Target, a DNA binding protein: MMKTEQAIIELLALPQLADSPARGRFTSGETADAASYLAEDIAEARVRISDEQRDGLLAGIEEYADGDRDLFEAYARLLNPENWE

Starting nanobody (VHH): AVQLQASGGGFVQPGGSLRLSCAASGFTFSDFPMGWFRQAPGKEREFVSAISGFDGNTYYADSVKGRFTISRDNSKNTVYLQMNSLRAEDTATYYCARNRRIVGPDLSPASEYTVWGQGTQVTVSS

Modelled complex:
């Protein structure tokens, strides 16, 4: 399974995400927080990502949500391209 | 695309009421905080009110507390601003906006909103 840090590194290399606030969070060591920002930017820009990248982000977001299942599920919906219509 | 369309503005006398609506499309509306901002000529855009996504908490600028009520109807993908006891200083173009975050610590900064509707004019005059 792709780790959250690897997913973030790969996704921040994409030009559509180059200006994401996730970069600053990630370089500051706030990996889970960076995953949440990146998920929001991916959905807003409608960036197609791999299943492995999605799973890596969601693992970090699960840590960010810290047991709040409604919050985690909101992010899972956000990263599902069927909900971008 | 993510789109917001604000409506419901108009002319009203001081003490009157108006209800603004903002119809949303292109995203899972119920998950995102929504906000209302306003801008009078020659002034900067200022925060009026926000409502969080799935927990529904509401937030107001001090200048409108007790007079304005934000609400949302997730079945209609619409956020509302009920404006009561209107004053001349409430005259402005009102904008609805979607926060970039699903959850955030502070819903008042305009810089946190990345999708904006067209404005609707509210004029409060005798």
């Amino acid at each position: 399974m792709m780790k959250t840090e690897q997913a973030i590194i790969e996704l921040l290399a994409l030009p559509q995400l180059a200006d994401s606030p996730a970069r600053g969070r990630f370089t500051s060591g706030e990996t889970a927080d960076a995953a949440s920002y990146l998920a929001e930017d991916i959905a807003e820009a409608r960036v197609r990502i791999s299943d492995e990248q999605r799973d890596g982000l969601l693992a970090g977001i699960e840590e960010y949500a810290d047991g709040d299942r409604d919050l985690f599920e909101a992010y899972a919906r956000l990263l599902n391209p069927e909900n971008w219509e | 695309a993510v789109q917001l369309q604000a409506s419901g503005g108009g002319f009203v006398q001081p003490g009157g009421s108006l209800r603004l609506s903002c119809a949303a499309s292109g995203f899972t509306f119920s998950d995102f905080p929504m906000g209302w901002f306003r801008q009078a000529p020659g002034k900067e855009r200022e925060f009026v009110s926000a409502i969080s996504g799935f927990d529904g908490n509401t937030y107001y600028a001090d200048s409108v507390k007790g007079r304005f009520t934000i609400s949302r109807d997730n079945s209609k993908n619409t956020v509302y601003l009920q404006m009561n006891s209107l004053r001349a200083e409430d005259t402005a173009t009102y904008y609805c906006a979607r926060n970039r975050r699903i959850v955030g610590p502070d819903l008042s900064p305009a810089s946190e909103y990345t999708v904006w509707g067209q404005g609707t004019q509210v004029t409060v005059s005798s």

The site was a helical surface of the target, with an acidic stretch (E40, D41, E44) beside a largely hydrophobic patch (L71, A74, Y75, L78) bordered by R77. The binder's CDR3 met the acids with R98, R100, R101 and T114, and the patch with I102 and V103. D31 and F32 of CDR1 and F54 of CDR2 also lay against the patch. Residues are numbered sequentially along each chain, not by an antibody scheme.

All structures and binding changes here were computed, not measured. Each candidate was made from the template, the best design up to that point.

## Candidate 1: G26M, R101V

G26M changed a CDR1 glycine that grazed target R46, W84 and E85. R101V removed a salt bridge to target E40, a hydrogen bond to S36 and packing on Y37. The variant was predicted to be the weaker binder. It could not be placed reliably; lost charge pairing was a plausible cause, though the mutations were not separated.

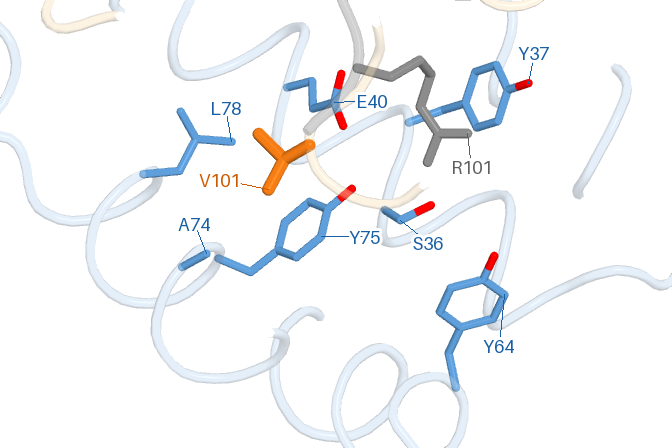
R101V near target S36, Y37 and E40, with the old side chain gray, the new one orange and target residues blue. In every panel, a dashed line is a polar contact in that particular model; the description keeps to bonds found in a majority of the models.

## Candidate 2: S52G

S52 in CDR2 had no lasting contact with the target. With S52G, the binder was predicted to grip far better, and it became the template. G52 made no lasting contact either, but binder F54 gained target A74, R100 packed against target E44 as R98 lost its salt bridge there, and R101 moved its hydrogen bond from target S36 to the Y37 backbone. Glycine may have given the neighboring loops room to settle.

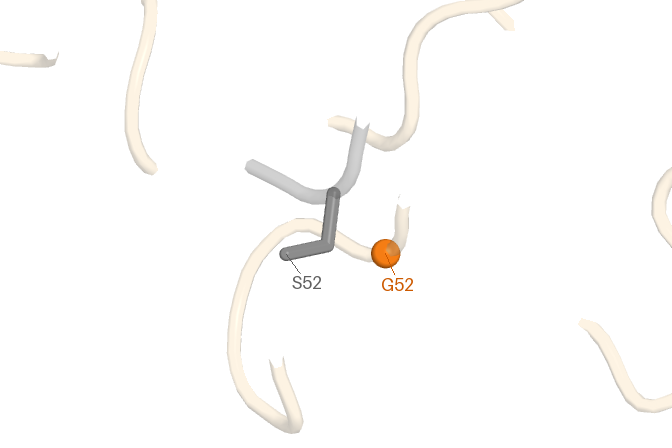
S52G, with no target residue near enough to draw.

## Candidate 3: F32S

Binder F32 rested on target L78. With F32S engineered in, the target was expected to find the binder a far looser partner. No dependable pose emerged, perhaps because a small, polar serine could not cover the leucine as the ring had.

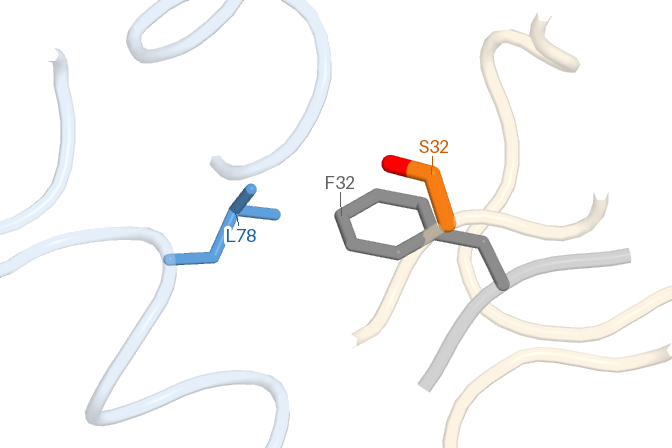
F32S beside target L78.

## Candidate 4: F32D, F54L

F32D and F54L replaced two rings, the first on target L78 and the second on D70, L71 and A74. In the model, the pair left the binder far worse at binding. Its placement was uncertain. A charge against target L78 was a likely cost, but F54L may have contributed.

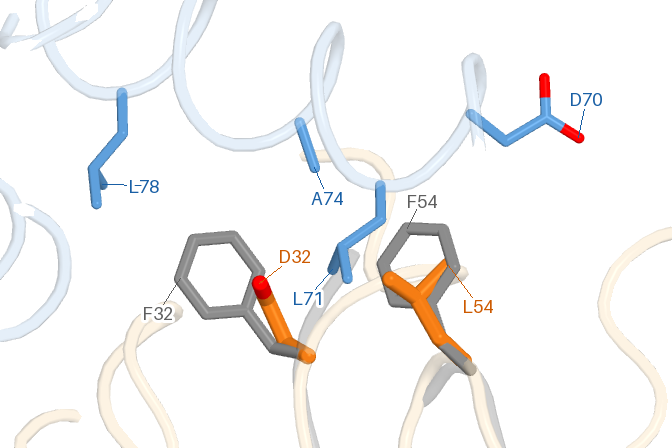
F32D and F54L laid onto the template's pose, by target D70, L71, A74 and L78.

## Candidate 5: R101G, I102Y

Binder R101 paired with target E40 and D41, while I102 nestled against target A74, Y75 and L78. After R101G and I102Y, predicted affinity fell far below the template's. The model found no convincing pose. Lost salt bridges, crowding by tyrosine or both could have been responsible.

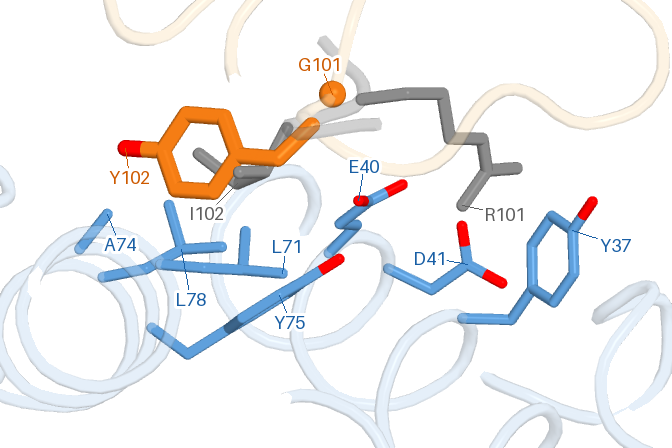
R101G and I102Y among target E40, D41, A74, Y75 and L78.

## Candidate 6: F54D

Binder F54 covered target D70, L71 and A74. In terms of computed binding, F54D was a large step backward. D54 only brushed target D70, so the mutation probably traded hydrophobic packing for repulsion between two acids.

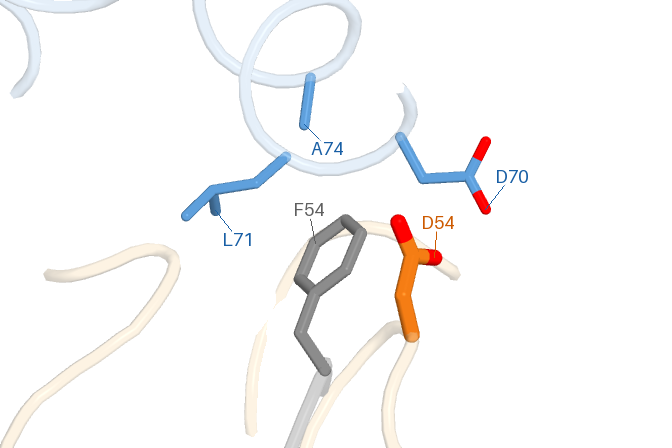
F54D opposite target D70, L71 and A74.

## Candidate 7: T28L, R100H

T28L altered a CDR1 residue touching target R77, and R100H an arginine that paired with target D41 and leaned on E44. The variant was modelled as weaker than the template. In a shifted pose, L28 met target L78 and N83, while H100 hardly reached target E40. The missing salt bridge may have mattered, but neither mutation was tried alone.

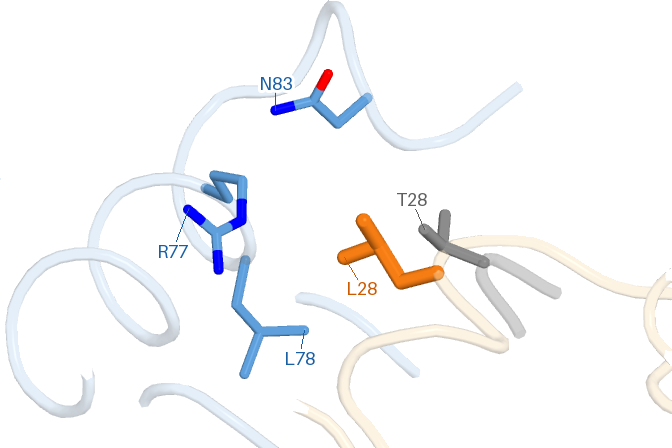
T28L near target R77, L78 and N83, with the old binder laid onto the new pose.

## Candidate 8: R100Y

R100Y replaced the same arginine, which contacted target D41 and E44. The predicted grip was about the same, and the template stayed. Y100 hydrogen-bonded to target D41 and lay against E40 and E44, while the binder's V103 backbone gained a hydrogen bond to target E40. These contacts apparently made up for the lost charge.

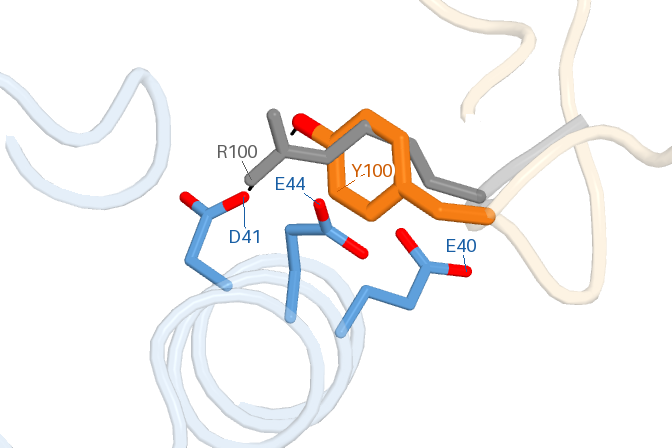
R100Y with target E40, D41 and E44.

## Candidate 9: I102M

Binder I102 sat against target A74, Y75 and L78, its backbone hydrogen-bonded to E40. Introducing I102M gave the target a far looser predicted partner. M102 kept all those contacts, so they did not explain the drop. Flexible methionine may have fitted less snugly, and elsewhere binder D31 and R100 lost some packing.

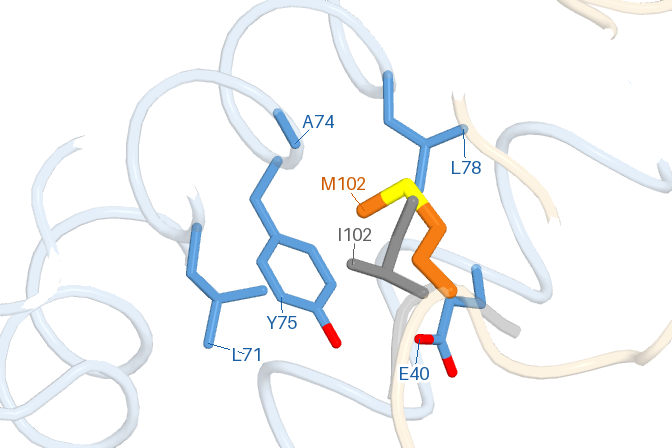
I102M among target E40, A74, Y75 and L78.

## Candidate 10: R101N

Binder R101 bridged to target E40 and D41, lay along Y37 and hydrogen-bonded to its backbone. In the model, R101N appeared to leave the binder much worse at binding. N101 retained only packing on target E40, suggesting that a short, neutral amide lacked the necessary reach and charge.

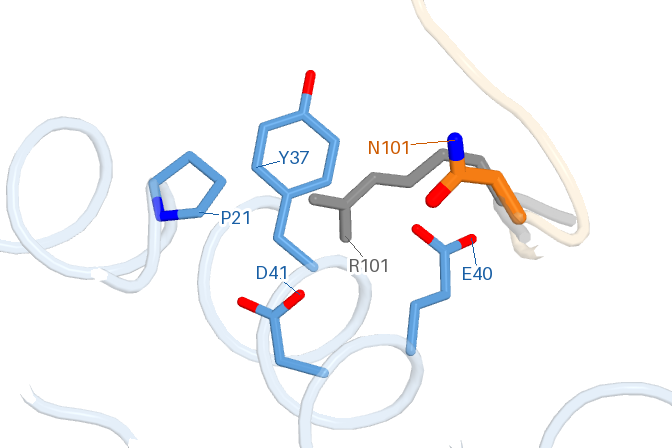
R101N near target P21, Y37, E40 and D41.

## Candidate 11: D31L, F54L

Binder D31 touched target A74 and formed a salt bridge with R77, while binder F54 covered target D70, L71 and A74. With D31L and F54L, predicted affinity diminished. The binder moved, putting L31 on target A74 and L78, and L54 on target L71 and A74. The new packing seemingly did not repay the loss of the salt bridge and ring.

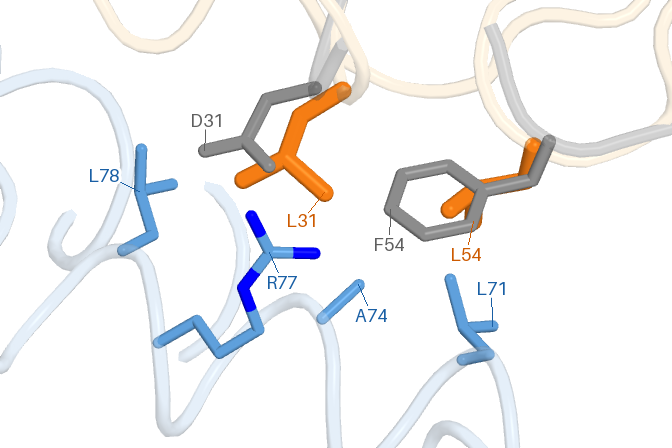
D31L and F54L by target L71, A74, R77 and L78, with the old binder laid onto the new pose.

## Candidate 12: I102W

I102W put the largest side chain where isoleucine had met target A74, Y75 and L78. For predicted binding, it was a major setback. No trustworthy pose was found, and the indole was probably too bulky for the space.

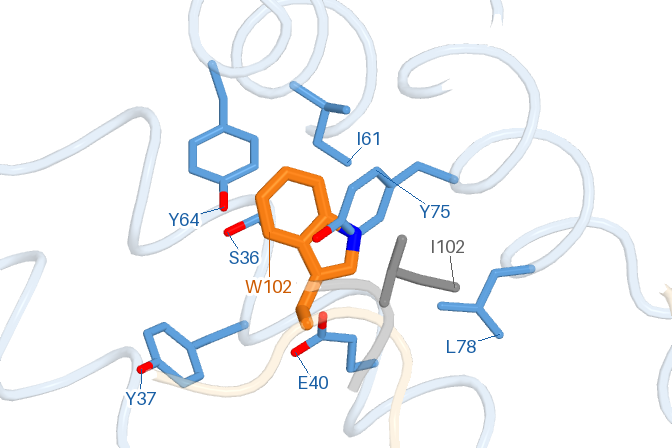
I102W laid onto the template's pose, near target Y37, E40, Y64, Y75 and L78.

## Candidate 13: D31M

D31M removed the aspartate that touched target A74 and paired with R77. The variant was computed to be a much weaker binder. M31 lay against target A74, R77 and L78 in an altered pose, and binder R101 lost its bridge to target D41. The charge pair with R77 may have helped to position the whole binder.

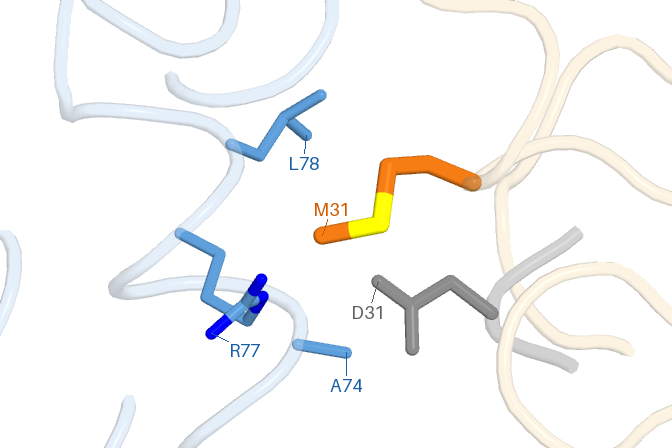
D31M beside target A74, R77 and L78.

## Candidate 14: D31Y, R100G

Binder D31 and R100 formed salt bridges with target R77 and D41, respectively. With D31Y and R100G, the modelled grip was far worse. The pose changed, taking Y31 over to target A43, E44 and R46 and leaving G100 without a stable contact. Losing both charge pairs may have let the binder slide.

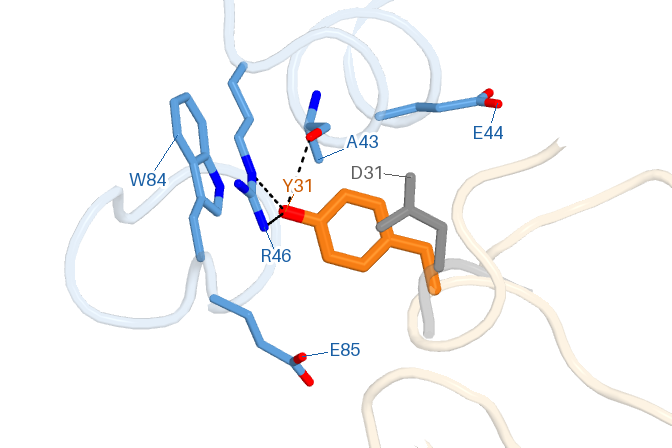
D31Y near target A43, E44 and R46, with the old binder laid onto the new pose.

## Candidate 15: D31L

D31L, alone this time, replaced the aspartate at target A74 and R77. The target was predicted to find this a looser partner. L31 touched target A74, R77 and L78, but the pose moved and binder R101 again lost its bridge to target D41. As with methionine, hydrophobic contact seemed a poor substitute for the charge.

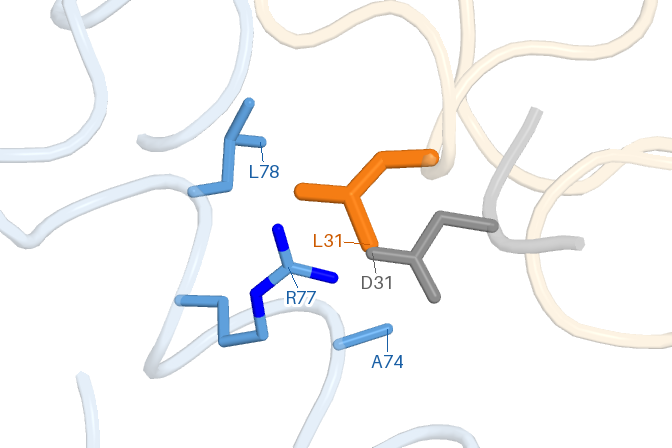
D31L beside target A74, R77 and L78.

## Candidate 16: I102L, A110E

I102L reshaped the side chain on target A74, Y75 and L78, and A110E changed a CDR3 residue with no persistent target contact. In the model, the pair left the binder better at binding, and both joined S52G in the template. L102 kept isoleucine's contacts, and E110 made no steady ones. Leucine may have fitted better, but the contacts did not explain the gain or show which mutation supplied it.

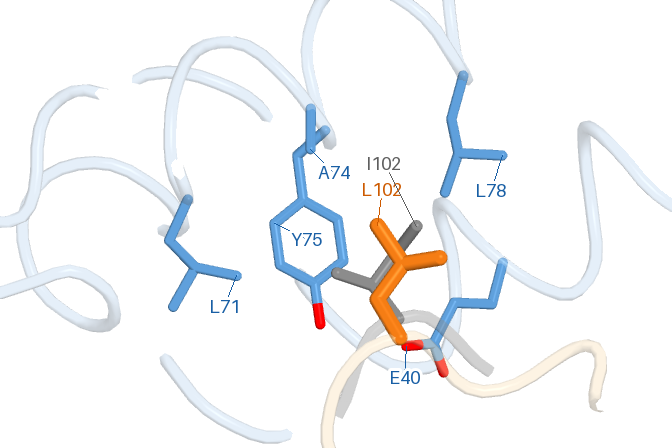
I102L among target E40, A74, Y75 and L78.

## Candidate 17: R101P

Binder R101 still engaged target Y37, E40 and D41. With R101P, expected affinity dropped sharply from the new template's. The variant could not be positioned with confidence. Proline removed the charge and may also have distorted the backbone next to binder L102.

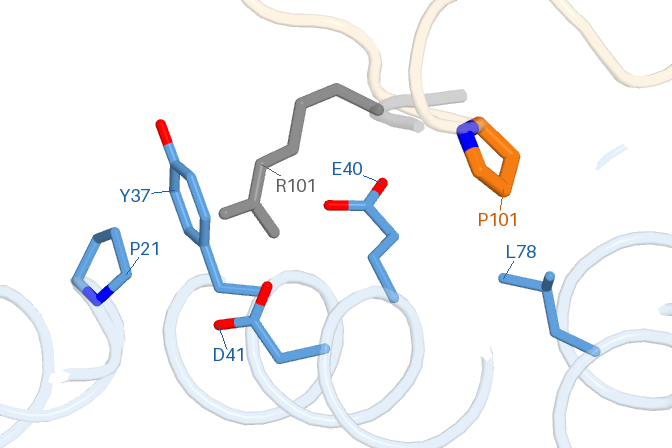
R101P laid onto the template's pose, near target Y37, E40 and D41.

## Candidate 18: T114V

Binder T114 touched target E44 and hydrogen-bonded to it. In terms of predicted binding, T114V was a step backward. Valine, similar in size, kept the packing but lost the hydrogen bond, which pointed to the hydroxyl as the useful feature.

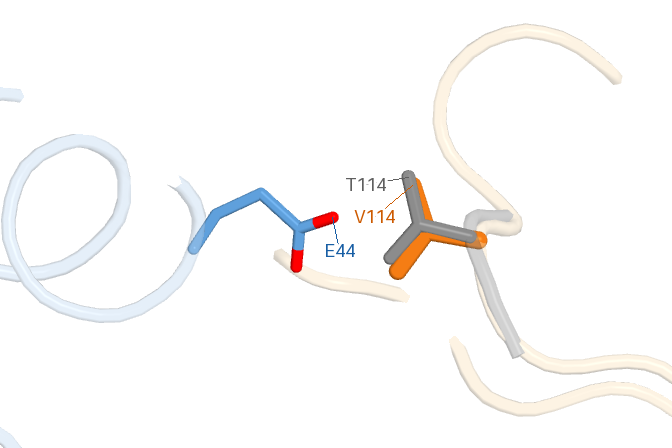
T114V beside target E44.

## Candidate 19: R101N

R101N, now alongside L102 and E110, again replaced the arginine on target Y37, E40 and D41. The variant was predicted to be by far the weaker binder. As before, N101 only packed against target E40, so the need for arginine appeared to persist.

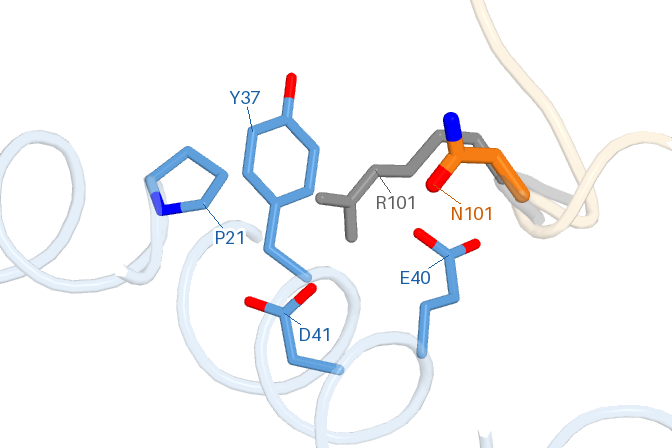
R101N with target P21, Y37, E40 and D41.

## The resulting design

The best design carried S52G, I102L and A110E. It was predicted to bind far better than the starting nanobody, with a confidently modelled interface.

Final sequence: AVQLQASGGGFVQPGGSLRLSCAASGFTFSDFPMGWFRQAPGKEREFVSAIGGFDGNTYYADSVKGRFTISRDNSKNTVYLQMNSLRAEDTATYYCARNRRLVGPDLSPESEYTVWGQGTQVTVSS

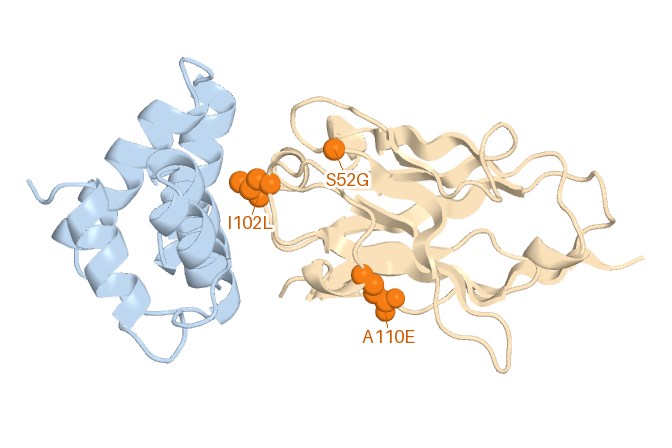
The whole final complex, with the target pale blue, the binder pale orange and side chains that differ from the start as orange spheres.

## What the target favored

On the acidic stretch, the predictions favored binder R101 across target E40 and D41, and every candidate that replaced it fared worse. Binder position 100 accepted arginine or tyrosine, both able to make a polar contact with target D41. At 114, threonine's hydroxyl suited target E44.

On the hydrophobic patch, they favored the rings of binder F32 and F54 and a branched aliphatic residue at 102, either isoleucine or leucine (tried only with A110E). Binder V103 also packed here but was never varied. At the edge, binder D31 paired with target R77. Glycine at binder position 52 gave the largest predicted gain without any steady contact of its own.

The predictions argued against methionine or large aromatics at 102, small polar or acidic residues in place of the two phenylalanines, and exchanging the polar partners at 31, 101 and 114 for hydrophobic side chains.